# An antibody against a HepT-like ribonuclease domain: reading the interface side chain by side chain

One arginine on a helix stands at the center of this site, and both chains of the antibody reach for it. The heavy chain (HC) offers it an acid and the light chain (LC) offers hydrogen bonds. Around it lie nonpolar helix faces and a loop rich in acids. The target is a HepT-like ribonuclease domain-containing protein, and the binder is an antibody Fv. Every structure and outcome here is computed by a prediction model; none has been tested by experiment.

Target sequence: MRGGDPGLYIELMAKAARDAIIFVEGLSDQDFLIDEKTQHAVSMCLIVIGENAKRLFAVAPDAMRGHDDIPWISMARMRDRIAHGYEDLHMGVIWKTVRDDLPPLVKALETMLLSYPDPESSTHDRA

Starting binder, HC and LC: VH: QVQLQQPGTDLVKPGASVKLSCKASGYTSTFPSFHWVKQRPGQGLEWIGNIEDLFGGINQNEKFKNKATLTVDKSSSTAYMHLSSLTSEDSAVYYCAIAAQPSTYWGQGTTLTVSS VL: DIVMTQSQKFMSTSVGDRVSVTCKASQNKPIFVAWYQQKPGQSPKALIYSITELYSGVPDRFTGSGSGTDFTLTISDVQSEDLTEYFCEQVNPLNNTFGGGTKLEIK

In silico complex, binder last:
Amino acid sequence: MRGGDPGLYIELMAKAARDAIIFVEGLSDQDFLIDEKTQHAVSMCLIVIGENAKRLFAVAPDAMRGHDDIPWISMARMRDRIAHGYEDLHMGVIWKTVRDDLPPLVKALETMLLSYPDPESSTHDRA
Amino acid sequence: QVQLQQPGTDLVKPGASVKLSCKASGYTSTFPSFHWVKQRPGQGLEWIGNIEDLFGGINQNEKFKNKATLTVDKSSSTAYMHLSSLTSEDSAVYYCAIAAQPSTYWGQGTTLTVSS
Amino acid sequence: DIVMTQSQKFMSTSVGDRVSVTCKASQNKPIFVAWYQQKPGQSPKALIYSITELYSGVPDRFTGSGSGTDFTLTISDVQSEDLTEYFCEQVNPLNNTFGGGTKLEIK
Repeated sequence: MRGGDPGLYIELMAKAARDAIIFVEGLSDQDFLIDEKTQHAVSMCLIVIGENAKRLFAVAPDAMRGHDDIPWISMARMRDRIAHGYEDLHMGVIWKTVRDDLPPLVKALETMLLSYPDPESSTHDRA
Repeated sequence: QVQLQQPGTDLVKPGASVKLSCKASGYTSTFPSFHWVKQRPGQGLEWIGNIEDLFGGINQNEKFKNKATLTVDKSSSTAYMHLSSLTSEDSAVYYCAIAAQPSTYWGQGTTLTVSS
Repeated sequence: DIVMTQSQKFMSTSVGDRVSVTCKASQNKPIFVAWYQQKPGQSPKALIYSITELYSGVPDRFTGSGSGTDFTLTISDVQSEDLTEYFCEQVNPLNNTFGGGTKLEIK
């Protein structure tokens, strides 16, 4: 069944979280609220985070044990809200998520990745 | 240590609304989640929904979508549940719980009585 | 929605025994399972999260196990204070649902 590598899913989550943080670097909240291109890019990053959390939950839920500092179910729910209700989202919620929630999430995911060393793994396509 | 404060009882008339509160203190979790649970006398536990710190997510049991509205005031660490159009079916103990690492902590519950 | 069924509403046991409370999910999907204890007139107390993980301060005579659709809370060396009600709860990306509860009674 090794269609899914748990380390790959965790790495994809961490990468998407880092990208979202980079995309808003140097912006104020007011800059973000009128920057539709950055809004879409960040929203896609959040979808990627939640989608890979769902994939990890489906194939290797045991990998989540002992990582209670990572909000696994909440990330999956976040993806569903963005994908199915984007027109109703307040962009201030997206902004706050990227600024307040993603930095500690990146730290937690990178710590977890220390248990999954795979020097041969290079992502074929990260999206 | 984590503590949740809920008012002990509330008595209301049918058709009215009520706003239940749950003040939390002592948690250190980065991603707390406030849950609401209904328990009618002599019956089991029924999940109403939760409100999460991550993404400000609100998730609700479909049964309660038109009955309960969940909010949180982060500055006071107080979760609220507004129940509308009350009937005798809404008479129950309403618990709040906080999922805050490493544990889930429960309030003592508010006993709501809807009586004419 | 995933329904959690605790098929035995009552179970008889004795102090010192080993007892297992079961919970069955209606669908074979990835879920996490939590277990709660509730004494009469009290709020629930968390025992187990993520199927097997013991909450801090919970005695190690409580053990969680299971996979697929079948989940179990086992109490080894039952104490008199354990003769109360137990609920399972499933957690998945869509929602949470509770089982109907199982009361442990003295034999």

Residues are numbered sequentially along each chain as shown, not by an antibody scheme. The central arginine is target Arg77. In the starting model, HC Glu52 forms a salt bridge with it, and LC Asn92 and Asn96 hydrogen-bond to it. HC Phe55 covers a largely nonpolar patch nearby. Each step below changes the running best, meaning the best design so far.

## CDR-H3 over the acidic loop

The first step makes the mutation HC Gln101 to Tyr. Gln101 sits in CDR-H3 and packs against target Asp68 and Asp69. With Tyr101 installed, the binder is predicted to prove superior, and the mutation is carried forward. Tyr101 packs against the same two aspartates, so the contacts alone do not explain the gain. The larger aromatic ring may simply cover more of this surface.

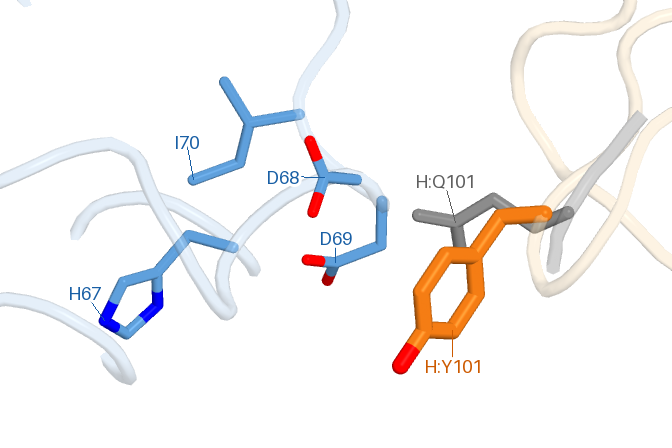
HC Gln101 to Tyr near target His67, Asp68, Asp69 and Ile70, with the old side chain in gray, the new one in orange and the target's residues in blue. The close-ups each come from a single predicted structure, whose polar contacts are dashed; some don't hold up in repeat predictions, and the text doesn't count them.

## CDR-H2 against the helices

The second step pairs HC Phe55 to Ser with LC Phe32 to Tyr. Phe55, in CDR-H2, packs on target Met78, Arg81, Ile82, Leu89, Val93, Ile94 and Thr97, and its backbone hydrogen-bonds to Asp101. LC Phe32, in CDR-L1, packs on Phe57, Met64 and Ile73. If both mutations are made, predicted binding goes down by a wide margin, and the running best stays. Ser55 now only grazes Arg81, while LC Tyr32 keeps Ile73 alone. HC Glu52 also loses its hydrogen bond to Ser74. A small polar serine probably cannot fill a nonpolar patch, though this step does not separate the two mutations.

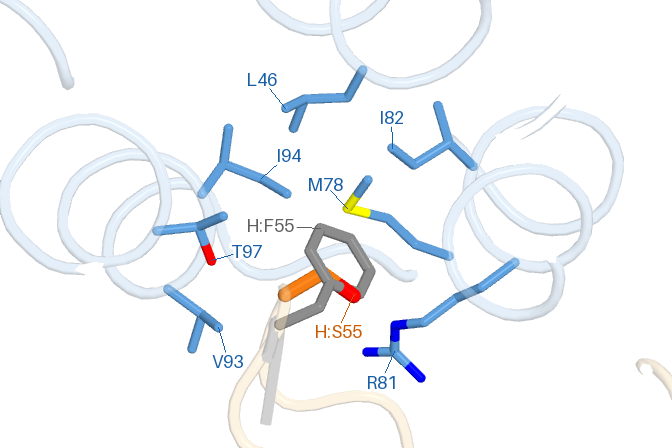
HC Phe55 to Ser beside target Leu46, Met78, Arg81, Ile82, Val93, Ile94 and Thr97.

The next step changes the neighboring residue, HC Leu54 to Val. Leu54 packs on target Ser74, Met75, Met78 and Asp101. Computationally, the binder carrying Val54 compares very unfavorably with the running best, which is kept. The model cannot place this variant with confidence, so there are no new contacts to interpret. Valine is nonpolar too but smaller, and the lost bulk is a plausible cause.

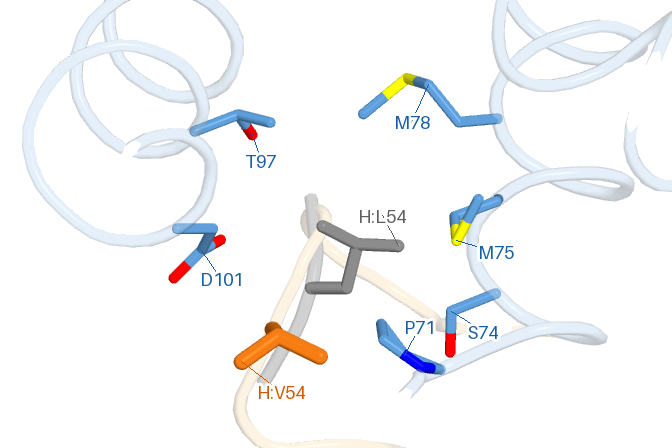
HC Leu54 to Val beside target Pro71, Ser74, Met75, Met78, Thr97 and Asp101.

Now consider HC Asn50 to Asp, also in CDR-H2. Asn50 makes only slight contact with target Arg77. The mutation is predicted to hurt binding badly, and it is not kept. Asp50 still only brushes Arg77, but the whole pose shifts. LC Asn28 and the backbone of LC Pro30 gain hydrogen bonds to Arg65, while HC Thr30 comes away from Pro104 and HC Phe31 from Pro71 and Asp101. An acid near an arginine should suit on charge alone, so the direct contact does not explain the result; the lost CDR-H1 packing may contribute.

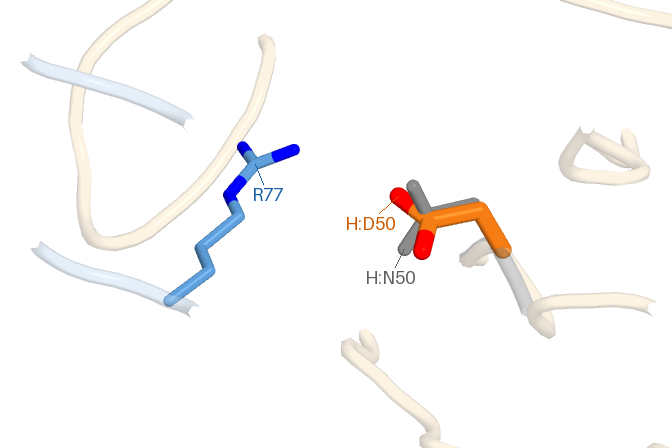
HC Asn50 to Asp near target Arg77, with the old binder laid onto the new pose.

## CDR-L3 beside Arg77

This step mutates LC Pro93 to Gln. Pro93 packs on target Ala76, and its backbone hydrogen-bonds to Arg77. The comment attached to this mutation is that it seems not to matter for predicted binding, so the running best is unchanged. Gln93 keeps the backbone bond, packs on Lys54 instead of Ala76 and adds a hydrogen bond to Asp80. The new polar contact may roughly offset the lost packing.

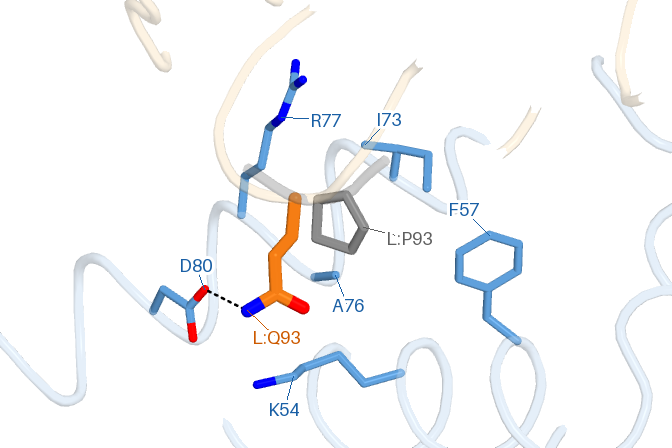
LC Pro93 to Gln among target Lys54, Phe57, Ile73, Ala76, Arg77 and Asp80.

## CDR-H2 near Asp101

Two adjacent mutations come together here, HC Asp53 to Ser and HC Leu54 to Phe. Asp53 lies close to target Asp101, a pairing of like charges, while Leu54 packs on Ser74, Met75, Met78 and Asp101. The predicted change in binding is an increase, and both mutations are carried forward. Ser53 barely meets Asp101. Phe54 holds all of leucine's contacts and adds Pro71, Leu102 and Leu105. The pose shifts as well: the side chain of HC Ser29 gains a hydrogen bond to the backbone of Asp68, and HC Tyr101 moves from Asp68 to Ile73. Relief of charge repulsion and a larger nonpolar surface both fit the result, but their shares cannot be told apart.

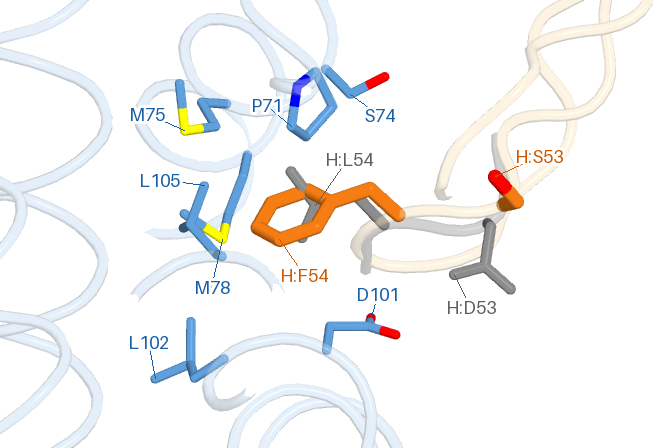
HC Asp53 to Ser and Leu54 to Phe beside target Pro71, Ser74, Met75, Met78, Asp101, Leu102 and Leu105.

The following step changes HC Gly56 to Ser. Gly56 has only a marginal contact with target Arg81. With Ser56 installed, the binder is predicted to prove equivalent, and the running best stands. The backbone of Ser56 now hydrogen-bonds to Arg81, and LC Pro93 packs on Arg77. Why these additions bring no predicted benefit is not clear from the contacts.

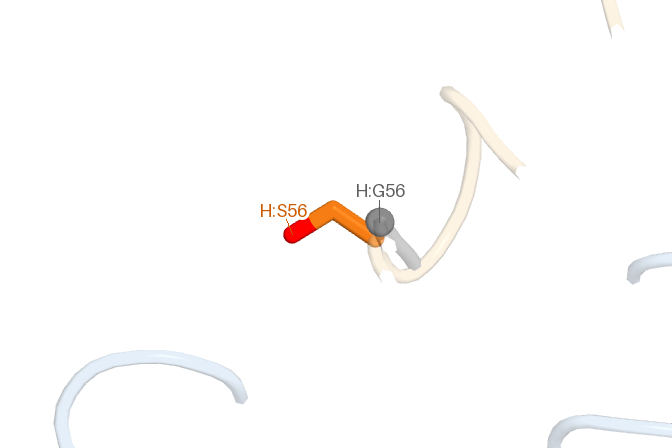
HC Gly56 to Ser, with no target residue close enough to be drawn.

## CDR-L2 and CDR-H3 around the loop

In CDR-L2, the mutation is LC Leu54 to Phe. Leu54 meets the target through its backbone, which hydrogen-bonds to Arg65. If this mutation is made, predicted binding stays put, and the design is not updated. Phe54 keeps the same backbone bond. Since the contact does not depend on the side chain, a change of side chain may well matter little.

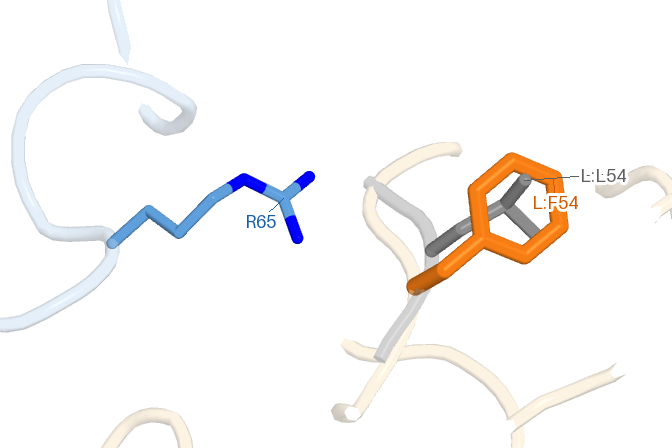
LC Leu54 to Phe near target Arg65.

In CDR-H3, the next mutation is HC Pro102 to Phe. Pro102 packs on target Met64 and Asp68. Computationally, the binder carrying Phe102 compares unfavorably with the running best, which remains in place. Phe102 keeps both contacts, adds Arg65 and gains a backbone hydrogen bond to Asp68. HC Glu52 also gains a salt bridge with Arg81. Against this, HC Ser29 loses its bond to the backbone of Asp68, Glu52 loses its hydrogen bond to Ser74, and LC Ile31 leaves Phe57. The bulky ring may gain its own contacts at its neighbors' expense.

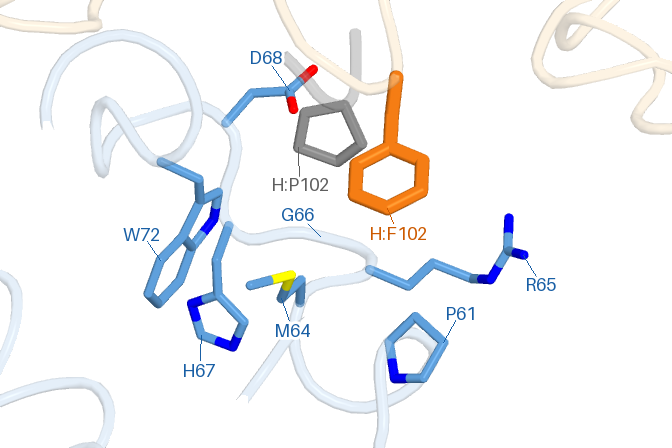
HC Pro102 to Phe among target Pro61, Met64, Arg65, Gly66, His67, Asp68 and Trp72.

Let's talk about HC Ser103 to Trp together with LC Ile31 to Thr. Ser103 packs on and hydrogen-bonds to target Asp68, and LC Ile31 packs on Phe57 and Ala76. The pair is predicted to hurt binding severely, and neither mutation is kept. Trp103 only skims Gly66 and Asp68, Thr31 holds no lasting contact, and HC Pro102 loses both Met64 and Asp68. A large indole is a poor stand-in for a small hydroxyl, and threonine is less nonpolar than isoleucine; either change could be responsible.

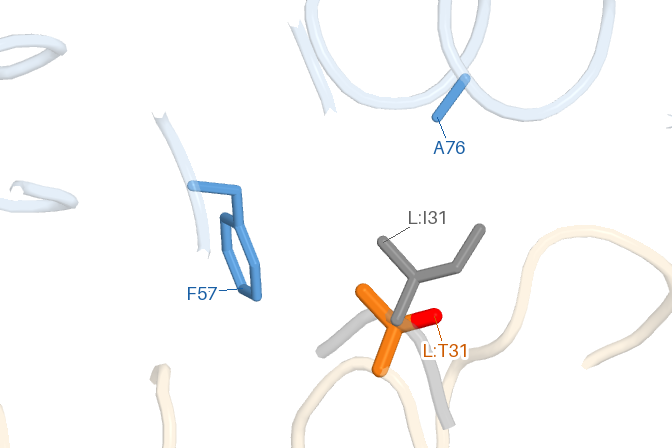
LC Ile31 to Thr near target Phe57 and Ala76.

## CDR-H2 from Arg77 to the nonpolar patch

The step at the central arginine is HC Glu52 to Tyr. Glu52 forms a salt bridge with target Arg77, and it packs on and hydrogen-bonds to Ser74. The comment attached to this mutation is that it seems to hurt predicted binding, and by a large margin, so Glu52 stays. No reliable pose emerges for the variant. Tyrosine lacks the negative charge that pairs with Arg77, which is the likeliest reason.

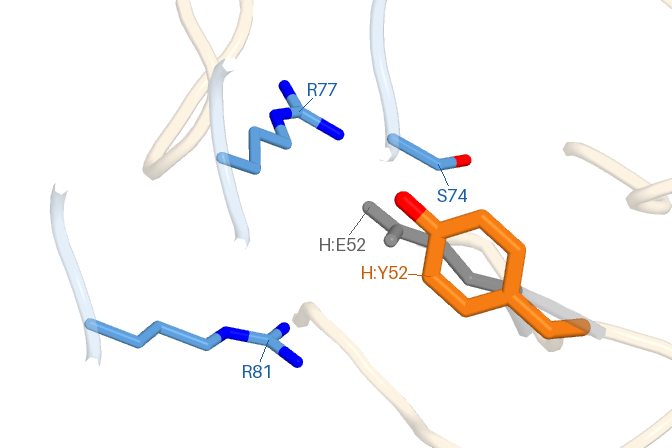
HC Glu52 to Tyr near target Ser74, Arg77 and Arg81, with the variant laid onto the earlier design's pose.

Next comes HC Phe55 to Thr, made alone. Phe55 still covers the patch from Met78 to Thr97, and its backbone hydrogen-bonds to target Arg81 and Asp101. The predicted change in binding is a large decrease, and the running best holds. The model again settles on no dependable placement. Threonine is smaller and more polar than phenylalanine, which probably leaves the patch poorly filled.

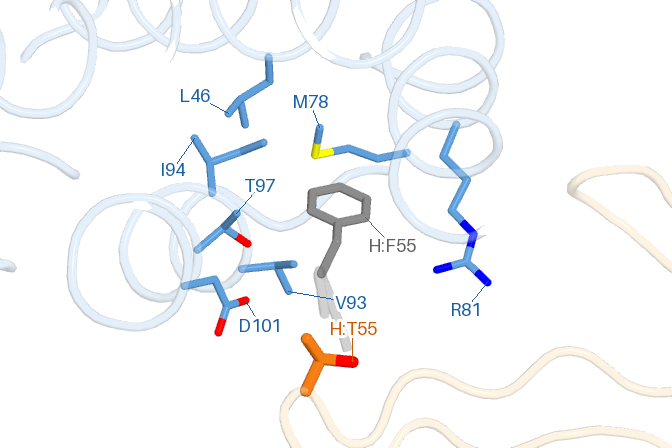
HC Phe55 to Thr beside target Leu46, Met78, Arg81, Val93, Ile94, Thr97 and Asp101, with the variant laid onto the earlier design's pose.

The following step joins HC Glu52 to Lys with HC Tyr101 to Leu. Glu52 holds target Arg77 and Ser74 as before, and Tyr101 packs on Ile73. With both installed, the binder is predicted to prove far inferior, and both are dropped. The variant's pose is too uncertain to yield contacts. Lysine would set a positive charge against Arg77, a likely penalty, but the part played by Leu101 remains unknown.

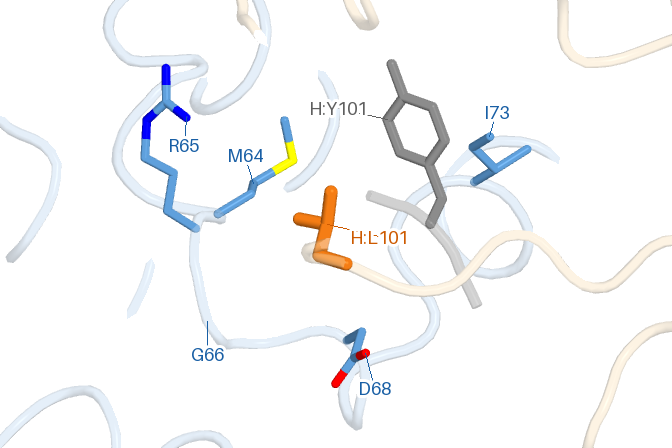
HC Tyr101 to Leu near target Met64, Arg65, Gly66, Asp68 and Ile73, with the variant laid onto the earlier design's pose.

## CDR-H3 and CDR-L2 at Asp68 and Arg65

Here the mutation is HC Pro102 to Ser. Pro102 packs on target Met64 and Asp68. If this mutation is made, predicted binding goes up, and Ser102 is carried forward. Ser102 packs on Arg65, its side chain hydrogen-bonds to the backbone of Gly66, and both its side chain and its backbone bond to Asp68. HC Tyr101 leaves Ile73 but packs on Arg65 and hydrogen-bonds to the backbone of Pro61. A small polar residue seems to suit this polar loop.

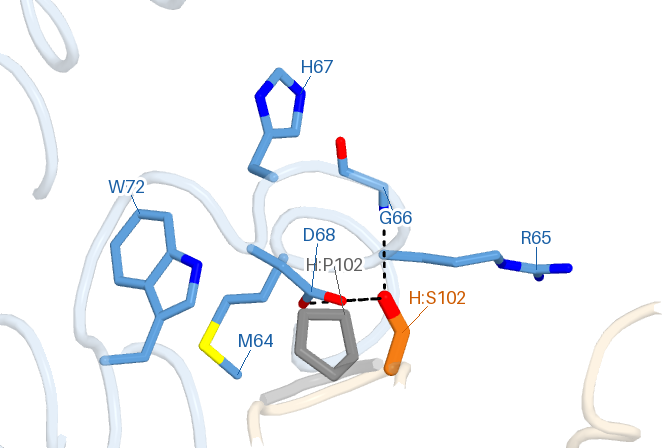
HC Pro102 to Ser among target Met64, Arg65, Gly66, His67, Asp68 and Trp72.

The next step combines HC Ala100 to Leu with LC Glu53 to Leu. Ala100 packs on target Asp68. LC Glu53 forms a salt bridge with Arg65 but sits near the like charge of Asp62. Computationally, the binder carrying both performs comparably to the running best, which is retained. Leu100 still packs on Asp68, and LC Leu53 trades the salt bridge for packing on Pro61 and Asp62. Losing the attraction and the repulsion together may roughly balance, though the two mutations are not separated.

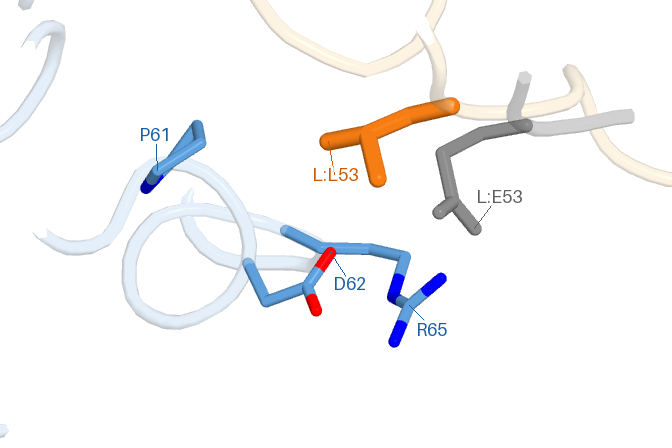
LC Glu53 to Leu near target Pro61, Asp62 and Arg65.

## CDR-H2 and CDR-H1 at the edges

Let's talk about HC Phe54 to His with HC Asn59 to Asp. Phe54 packs on the target surface running from Pro71 to Leu105, while Asn59 lightly touches Arg77 and Arg81. The pair is predicted to hurt binding severely, and the running best is kept. The binder now adopts a different pose, in which His54 finds no stable partner and Asp59 forms salt bridges with Lys54 and Arg79. Histidine is more polar than phenylalanine and may suit the nonpolar surface poorly, but the blame cannot be assigned to one mutation.

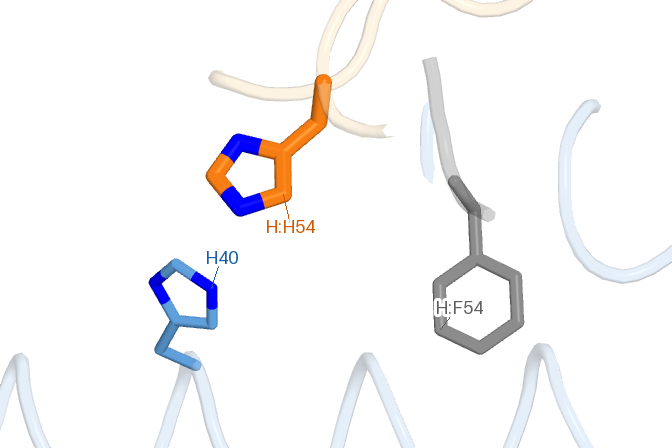
HC Phe54 to His near target His40, with the old binder laid onto the new pose.

The last step takes HC Tyr27 to His, in CDR-H1. Tyr27 has no steady contact with the target. The comment attached to this mutation is that it seems to hurt predicted binding, so Tyr27 stays. His27 makes no steady contact either, yet HC Ser29 loses its bond to the backbone of Asp68 and HC Ser102 its bond to the backbone of Gly66. The effect looks indirect, and the contacts do not show how it arises.

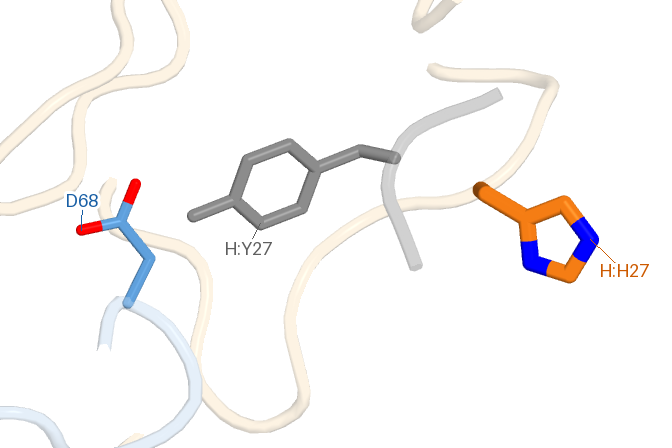
HC Tyr27 to His near target Asp68.

The overall best is therefore the design carrying HC Gln101 to Tyr, Asp53 to Ser, Leu54 to Phe and Pro102 to Ser. It is predicted to bind far better than the starting binder, through a confidently modelled interface.

Final binder, HC and LC: VH: QVQLQQPGTDLVKPGASVKLSCKASGYTSTFPSFHWVKQRPGQGLEWIGNIESFFGGINQNEKFKNKATLTVDKSSSTAYMHLSSLTSEDSAVYYCAIAAYSSTYWGQGTTLTVSS VL: DIVMTQSQKFMSTSVGDRVSVTCKASQNKPIFVAWYQQKPGQSPKALIYSITELYSGVPDRFTGSGSGTDFTLTISDVQSEDLTEYFCEQVNPLNNTFGGGTKLEIK

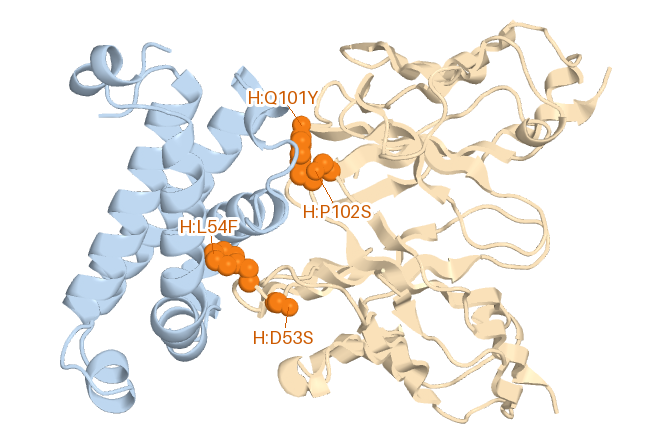
The whole final complex, with the target in pale blue, the binder in pale orange and the side chains that differ from the start as orange spheres.

## What this target wants from a binder

The predictions favor a heavy chain that fills the nonpolar helix surface and keeps an acid on Arg77. HC position 55 calls for a large aromatic: threonine alone fails badly there, and serine fails in a pair. Position 54 also favors nonpolar bulk. Valine alone is much worse, phenylalanine succeeds alongside Ser53, and histidine fails alongside Asp59. Position 52 needs its glutamate, since tyrosine alone is strongly disfavored and lysine fares no better in a pair.

Around Asp68, the predictions favor tyrosine at HC 101 and a small polar serine at 102, where phenylalanine is worse than proline. Serine at 103 looks worth keeping, but its replacement by tryptophan was tested only together with an LC change.

Avoiding an acid at HC 53, close to Asp101, is reasonable but not proven separately. Asn50 and Tyr27 are best left alone, even though their direct contacts say little about why.

The light chain appears more forgiving at positions 93 and 54, where much of the contact runs through the backbone. Position 53 may tolerate leucine, with the doubt that comes from a paired test. Nonpolar residues at LC 31 and 32 remain the cautious choice, because their polar replacements appear only in failing pairs.